# A nanobody against methionine sulfoxide reductase MsrB

The target is peptide methionine sulfoxide reductase MsrB.

Target sequence: MTAKDSKSEDEWKQKLTKEQYHVLRLKGTERPFSGKYWNNREKGLYYCAGCGAPLFDSNAQFESGCGWPSFSAPISDKDVDMQSDLSLGMKREEVLCNKCGSHLGHVFDDGPKLTGLRYCINSISLDFKPEV

Starting nanobody, numbered sequentially along the chain: QVQLAESGGGLVQAGGSLRLSCAASGRTSSLYNMGWFRQAPGKERDFVAGILIGDGTAYYADSVKGRFTITRDNYKNTLYLQMDSLKPEDTAVYYCKGFLGPDSDPHGESVWGQGTLVTVSS

Structure prediction before any mutation:
């Protein structure tokens, strides 16, 4: 979204499916309970569907009941960016892939005690690779 | 702005049934999803069941599927959990949880109730 990624939106449209583009680039939110990973219990790593950067570890994943995959933390704080989102008459913190700027979801302070945070992430923004 | 209050917990013998209630008050129009969680002694809160307020679609944890039924009463703004065929391992404090957000983008904050104790004896 800044100097870190020079890919044009036309290039993104060529790379991504329509559904991925809507979420990752146009900041859509998938419907709750509709994605691949809201109840995924396998061990492994979640990568950015846009650029392949590692984002979340299944060890930080928990079942929040919100309808999307939920994590207490990213693999590293540097893997994601956060920015204020005042759209829809609400104050939320948007979560972006640090490498390519794609929209991942939002973070809330109602998470488990270890971090207190719930990263509520669209399944379509992620590509899961199971631990071998 | 949303308050949740659980009731209906108590002592029951294994094989028995209980129905939990969760009354929602305040700005309840902002709820898109509600659910039940439980916390056994020394453990984290585990998901039990959830329901989408819009279309009533229900989702269950594997450990309770077929034994528990989640429903909601639109007039009373009350969530229910019907628990049948109770086992000692179902002993826990049961919490109601609500998720807030507009219909067009329901990523939002959550709110918890205070909990109701369910004890299942052998």
């Amino acid at each position: 979204m800044t100097a870190k990624d020079s890919k044009s939106e036309d290039e993104w449209k060529q790379k991504l499916t329509k559904e991925q583009y809507h979420v990752l680039r146009l900041k859509g939110t998938e419907r709750p309970f509709s994605g691949k990973y809201w109840n995924n219990r396998e061990k492994g790593l979640y990568y950015c569907a846009g650029c392949g950067a590692p984002l979340f570890d299944s060890n930080a994943q928990f079942e929040s009941g919100c309808g999307w995959p939920s994590f207490s933390a990213p693999i590293s704080d540097k893997d994601v960016d956060m920015q204020s989102d005042l759209s829809l008459g609400m104050k939320r913190e948007e979560v972006l892939c640090n490498k390519c700027g794609s929209h991942l979801g939002h973070v809330f302070d109602d998470g488990p005690k270890l971090t207190g945070l719930r990263y509520c992430i669209n399944s379509i923004s992620l590509d899961f690779k199971p631990e071998v | 702005q949303v308050q949740l209050a659980e009731s209906g917990g108590g002592l029951v013998q294994a094989g028995g049934s209980l129905r939990l209630s969760c009354a929602a008050s305040g700005r309840t129009s902002s709820l898109y999803n509600m659910g039940w969680f439980r916390q056994a002694p020394g453990k984290e809160r585990d998901f039990v069941a959830g329901i989408l307020i819009g279309d009533g679609t229900a989702y269950y944890a594997d450990s309770v599927k077929g034994r528990f039924t989640i429903t909601r009463d639109n007039y009373k703004n009350t969530l229910y959990l019907q628990m049948d065929s109770l086992k000692p391992e179902d002993t826990a404090v049961y919490y109601c949880k609500g998720f807030l957000g507009p219909d067009s983008d329901p990523h939002g904050e959550s709110v918890w109730g205070q909990g109701t104790l369910v004890t299942v004896s052998s």

All structures and binding outcomes here are predictions, with no experimental measurement behind them.

## The CDR3 loop and its CDR2 neighbour

The F99Q edit, in the binder's CDR3, is predicted to hurt binding. F99 lies against target G65 and C66, whereas the glutamine variant cannot be placed reliably. Glycine leaves its backbone exposed, and a flat ring probably covers that surface better than a flexible amide does.

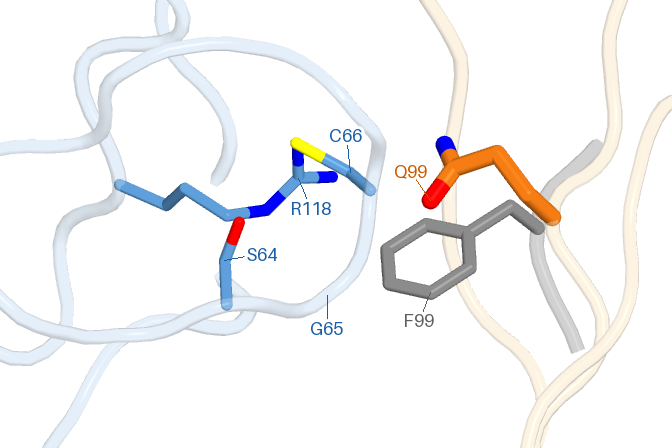
F99Q beside target S64, G65, C66 and R118, with the old side chain gray, the new one orange and target residues blue. These views use one predicted model apiece and draw its polar contacts as dashes; the description keeps to bonds found in a majority of the models.

For F99P, D105L and E109G together, the computed verdict is a loss. Besides the ring, they remove binder D105's salt bridge to target R92 and hydrogen bond to target T29. Any relief from taking binder E109 away from the like-charged target D109 appears insufficient, and the binding mode becomes uncertain.

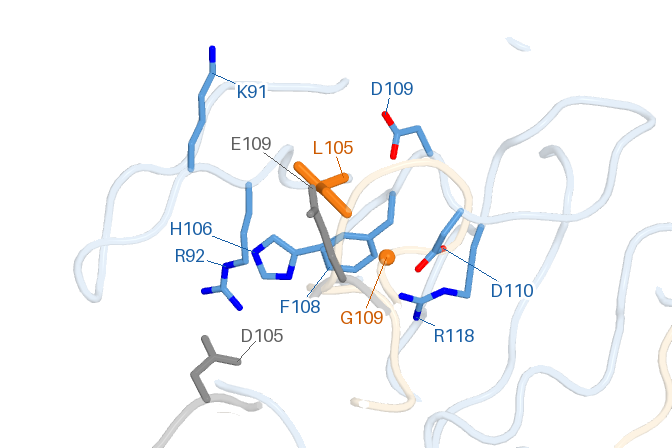
D105L and E109G, laid onto the earlier pose, near target R92, D109 and R118.

With L52P in CDR2 and P102V in CDR3, the binder is expected to grip more tightly than the running best. Each keeps one of two partners: P52 holds target F33 but not P32, and V102 holds target L88 but not M90. Elsewhere, binder E44 reaches target K113 and binder Y59 reaches target E63. Better overall seating may explain the gain, though neither edit can be credited alone. Both are carried forward.

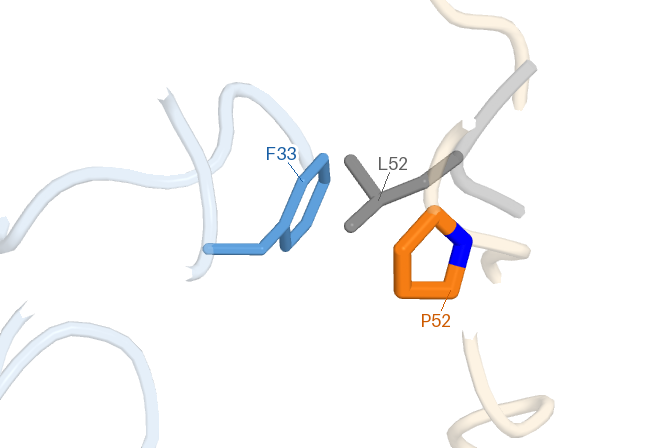
L52P beside target F33, with the old binder laid onto the new pose.

The predicted outcome for S104G, P106H and G108P in CDR3, against the running best, is a large gain. The pose shifts. Where binder P106 rested on target T29 and W68, the histidine also reaches target G105, H106, F108 and C120. Its backbone hydrogen-bonds to target R92, and it forms another hydrogen bond with target H106. It largely takes over the pocket that binder H107 first occupied.

Binder P108 trades a backbone hydrogen bond to target R118 for packing against target M90, R92 and F108, while position 104 remains only lightly engaged. A flexible glycine and a rigid proline may together reshape the loop around the new histidine. All three edits enter the running best.

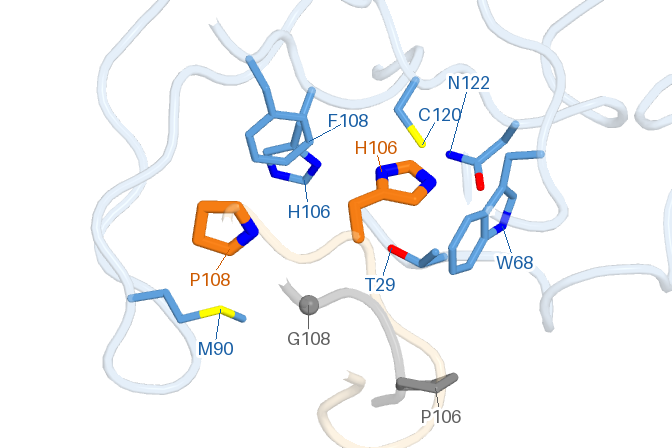
P106H and G108P among target T29, W68, M90, H106, F108 and C120, with the old binder laid onto the new pose.

## The surface around target F33

Combining P52D, Y59W and G104L is predicted to hurt badly, and no dependable pose emerges. Binder Y59 had touched target F33, W38, E63 and G65, hydrogen-bonding to the G65 backbone. Tryptophan lacks its hydroxyl, aspartate puts a charge beside target F33, and leucine restricts the CDR3 backbone. Any of these could be responsible.

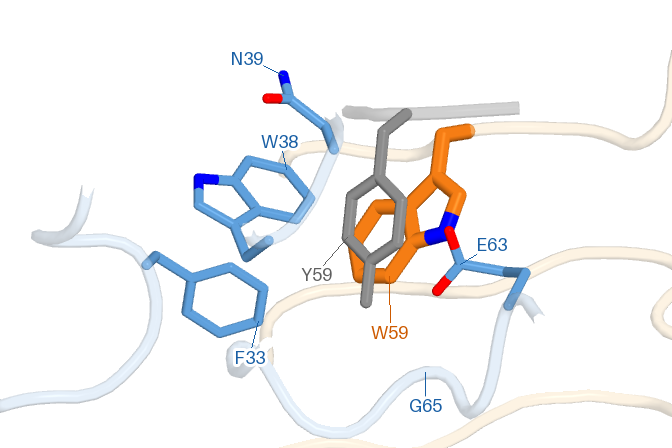
Y59W near target F33, W38, E63 and G65.

For N33S in CDR1, the computed verdict is a large loss. Serine still touches target F33 but lacks asparagine's hydrogen bond to the target G65 backbone, probably because it is too short. Binder F47 and Y59 also stop packing on that glycine, suggesting that the amide positions its neighbours.

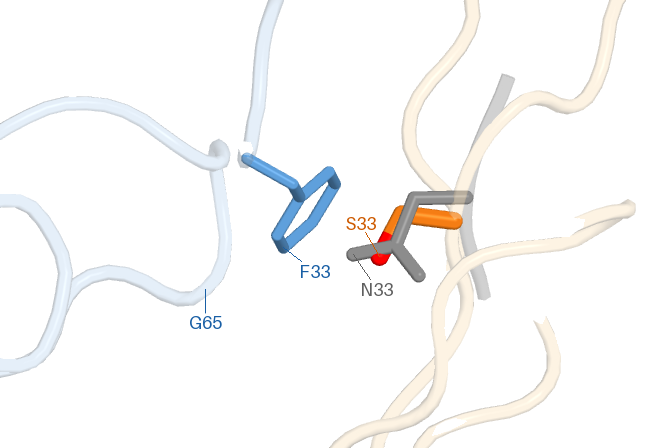
N33S beside target F33 and G65.

Once P52K is made, the modelled grip is far looser than that of the running best. Lysine still meets target F33, but binder Y59 loses its packing against target E63 and G65. A long, charged side chain seems to suit this aromatic patch less well than compact proline.

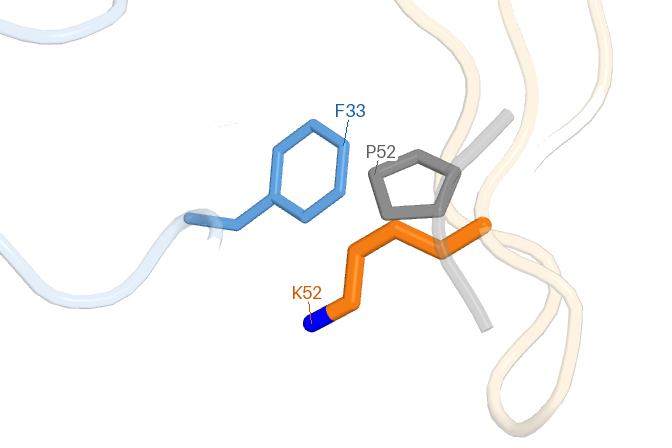
P52K beside target F33.

The predicted outcome for Y32I in CDR1 is a large loss, with no convincing placement of the binder. Tyrosine spans target P32, F33, C66 and W68 and hydrogen-bonds to the C66 backbone. Isoleucine is hydrophobic too, but offers neither the broad ring nor the hydroxyl.

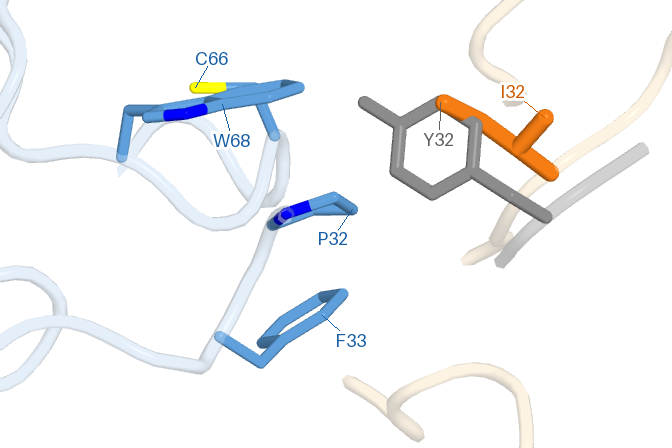
Y32I among target P32, F33, C66 and W68.

## The pocket at target W68 and its rim

The P52L, F99H and H106P edits together appear, by prediction, to hurt severely. Two restore starting residues, while the third puts a smaller, polar ring against target G65 and C66. The pose is unresolved. Proline cannot reproduce binder H106's hydrogen bonding, a plausible cause that is not isolated here.

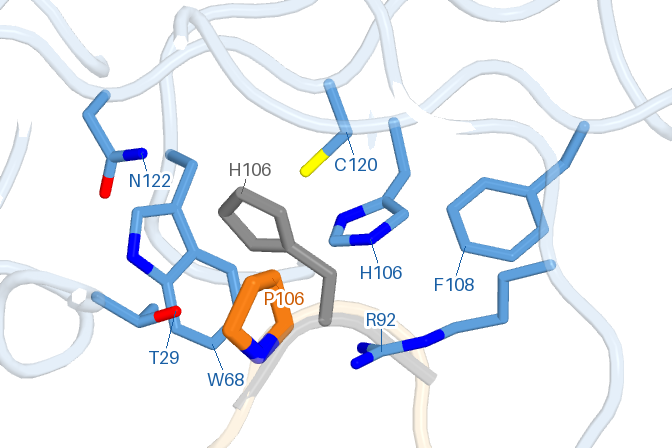
H106P among target T29, W68, R92, H106, F108 and C120.

For F99E with H106P, the computed verdict is again a large loss without a trustworthy pose. Binder P52 is intact, so reverting it is not needed for such a fall. The variant gives up both the ring over target G65 and the histidine beside target W68.

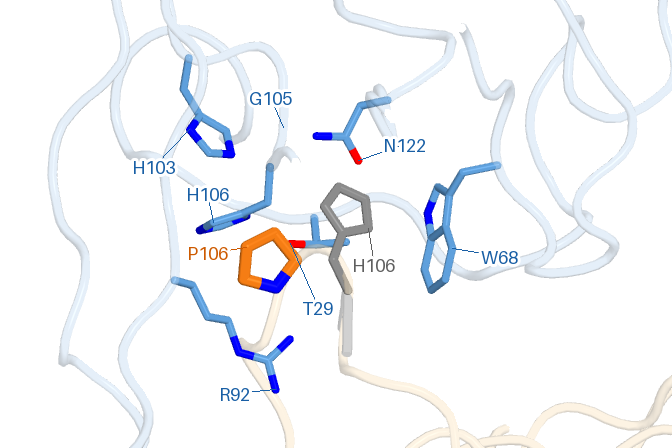
H106P near target T29, W68, R92, G105 and H106.

With P52D, D105Y and H107S, the binder is expected to hold far more loosely than the running best. These edits bring a charge to target F33, remove the acid paired with target R92, and shorten the side chain resting on target M90. The model finds no settled arrangement, so their separate effects are unknown.

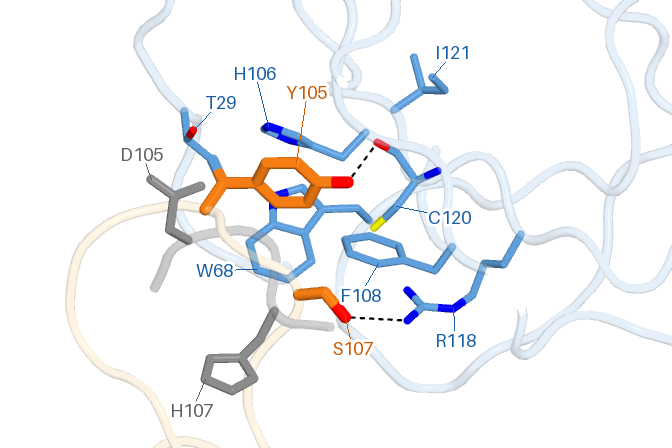
D105Y and H107S near target T29, W68, H106, F108 and R118.

The predicted outcome for D105E, compared with the running best, is a wash, and the edit is not kept. Glutamate preserves the salt bridge to target R92 and the hydrogen bond to target T29, and its packing moves from target T29 and L88 to L88 and M90. The carboxylate seems to matter more than the exact chain length.

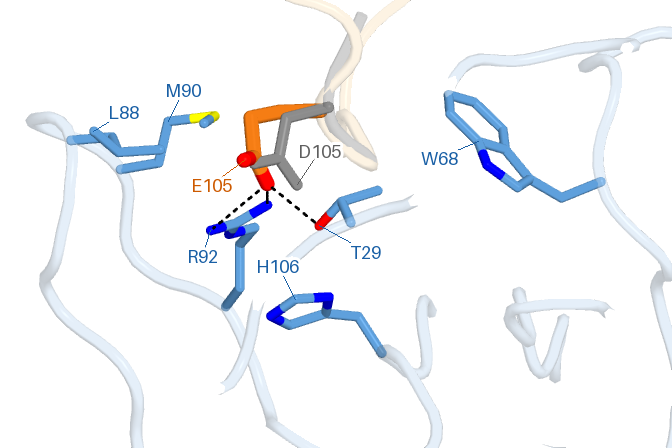
D105E near target T29, L88, M90 and R92.

## CDR1 and the target's G65–C66 loop

Pairing Y32V with N33T is predicted to hurt badly. Binder V32 has no stable partner, and binder T33 touches only target F33, so both hydrogen bonds to the target loop's backbone disappear. As the pose shifts, binder F37 gains contact with target S64 and G65, but binder E44 leaves target P112 and K113.

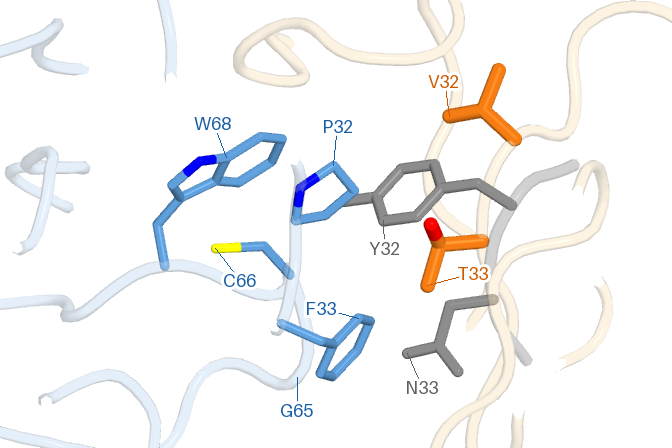
Y32V and N33T near target P32, F33, G65, C66 and W68.

For Y32L alone, the computed verdict is a large loss. Leucine retains none of tyrosine's steady contacts, and binder F47 and Y59 come away from target G65. New contacts with target S64 and W68 elsewhere do not compensate. Together with isoleucine and valine, this suggests that hydrophobicity alone is insufficient at position 32.

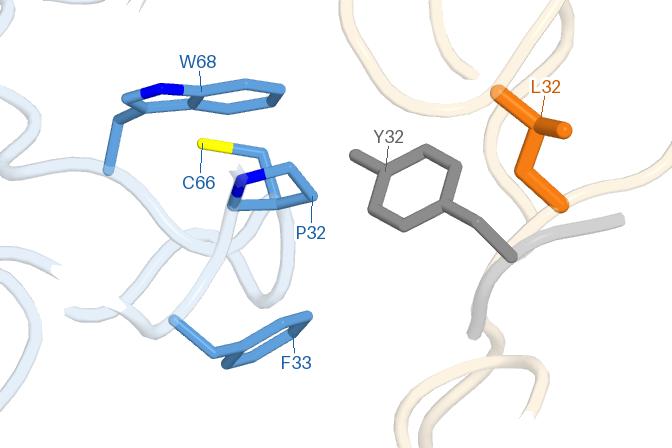
Y32L near target P32, F33, C66 and W68.

## Acidic side chains and the CDR3 flanks

Once D105P is made, the predicted grip is looser than that of the running best. Proline merely grazes target W68, giving up the salt bridge to target R92, the hydrogen bond to T29 and the packing on L88. This supports a role for the acid, although proline may also distort the loop.

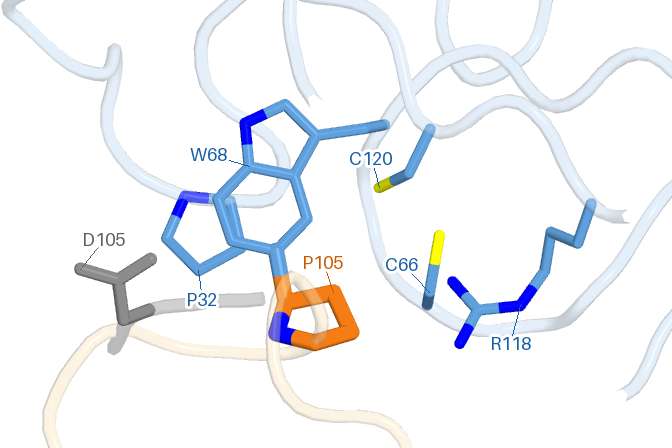
D105P near target P32, W68 and R118, with the old binder laid onto the new pose.

The predicted outcome for D55S in CDR2 is a gain, and the edit joins the running best. Neither aspartate nor serine makes lasting contact with the target, and binder Y59 even loses its packing on target E63. The contacts do not explain this improvement.

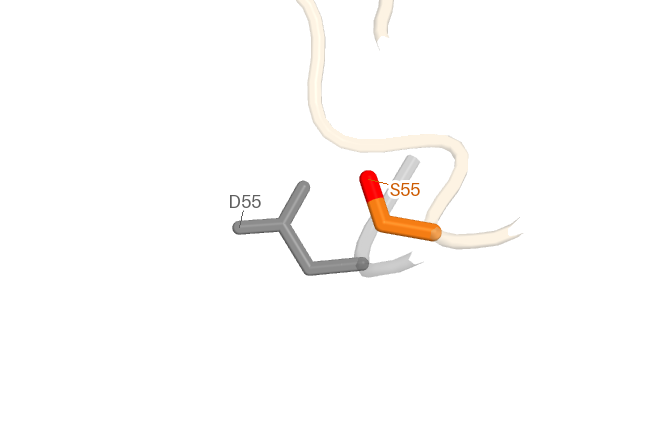
D55S, with no target residue close enough to be drawn.

Together, F99E, D105S and H107G are predicted to hurt severely, leaving the pose in doubt. They replace the ring over target G65 and C66 with an acid, remove the charge facing target R92, and delete the side chain against target M90.

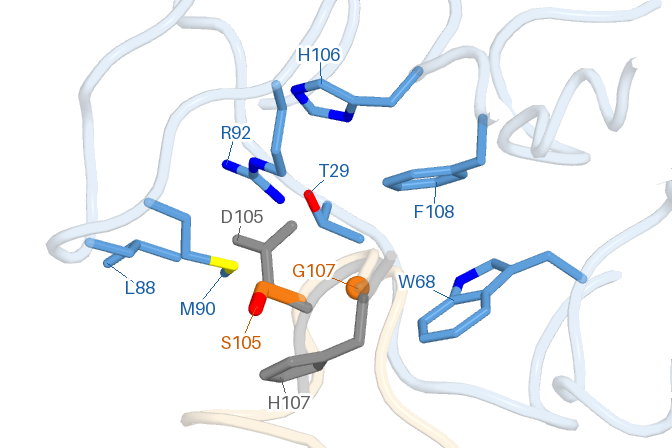
D105S and H107G near target T29, L88, M90 and R92.

For F99E and H107G with binder D105 intact, the computed verdict is still a large loss. Binder E99 does lie against target G65 and C66, and binder G107 keeps the backbone hydrogen bond to target R118. However, position 107 no longer packs on target M90, and binder F47 and Y59 lose hold of target G65. A charge may be poorly accommodated on that loop, but the two edits cannot be separated.

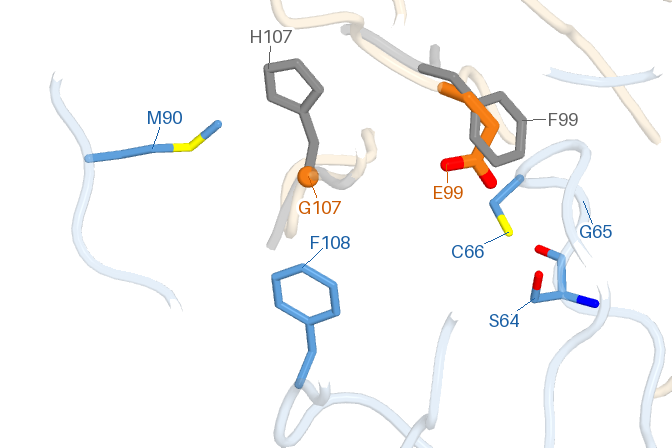
F99E and H107G near target S64, G65, C66, M90 and F108.

## The assembled interface

The best design overall carries L52P, D55S, P102V, S104G, P106H and G108P. It has a confidently modelled interface and is predicted to bind far better than the starting nanobody.

Final sequence: QVQLAESGGGLVQAGGSLRLSCAASGRTSSLYNMGWFRQAPGKERDFVAGIPIGSGTAYYADSVKGRFTITRDNYKNTLYLQMDSLKPEDTAVYYCKGFLGVDGDHHPESVWGQGTLVTVSS

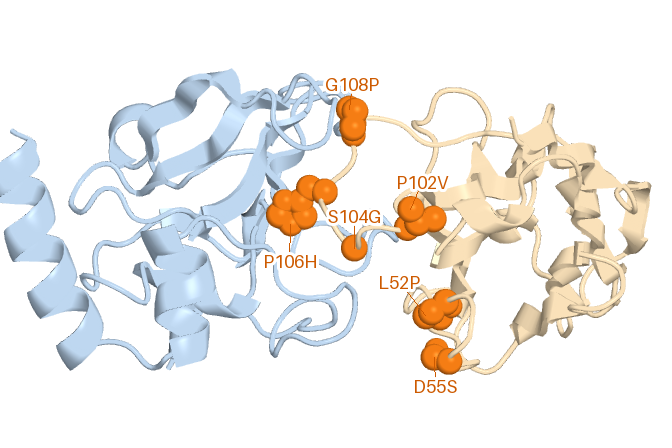
The whole final complex, with the target pale blue, the binder pale orange and side chains that differ from the start as orange spheres.

The predictions favor a binder that covers the target's G65–C66 loop and neighbouring F33 with aromatic rings and hydrogen-bond donors. Binder Y32, N33 and Y59 bond to that loop's backbone, F47 and F99 pack against it, and compact P52 rests on target F33. In CDR3, they favor histidine at 106 in the pocket by target W68, accompanied by G104 and P108, and an acid of either length at 105 facing target R92. Binder H107 adds contact with target M90 and R118, and at the edges, framework E44 meets target K113 while binder D62 pairs with target R41.

The changes to avoid, on these predictions, are aliphatic residues at 32, a shorter side chain at 33, a charge at 52, replacing phenylalanine at 99, and losing the acid at 105 or the histidine at 106.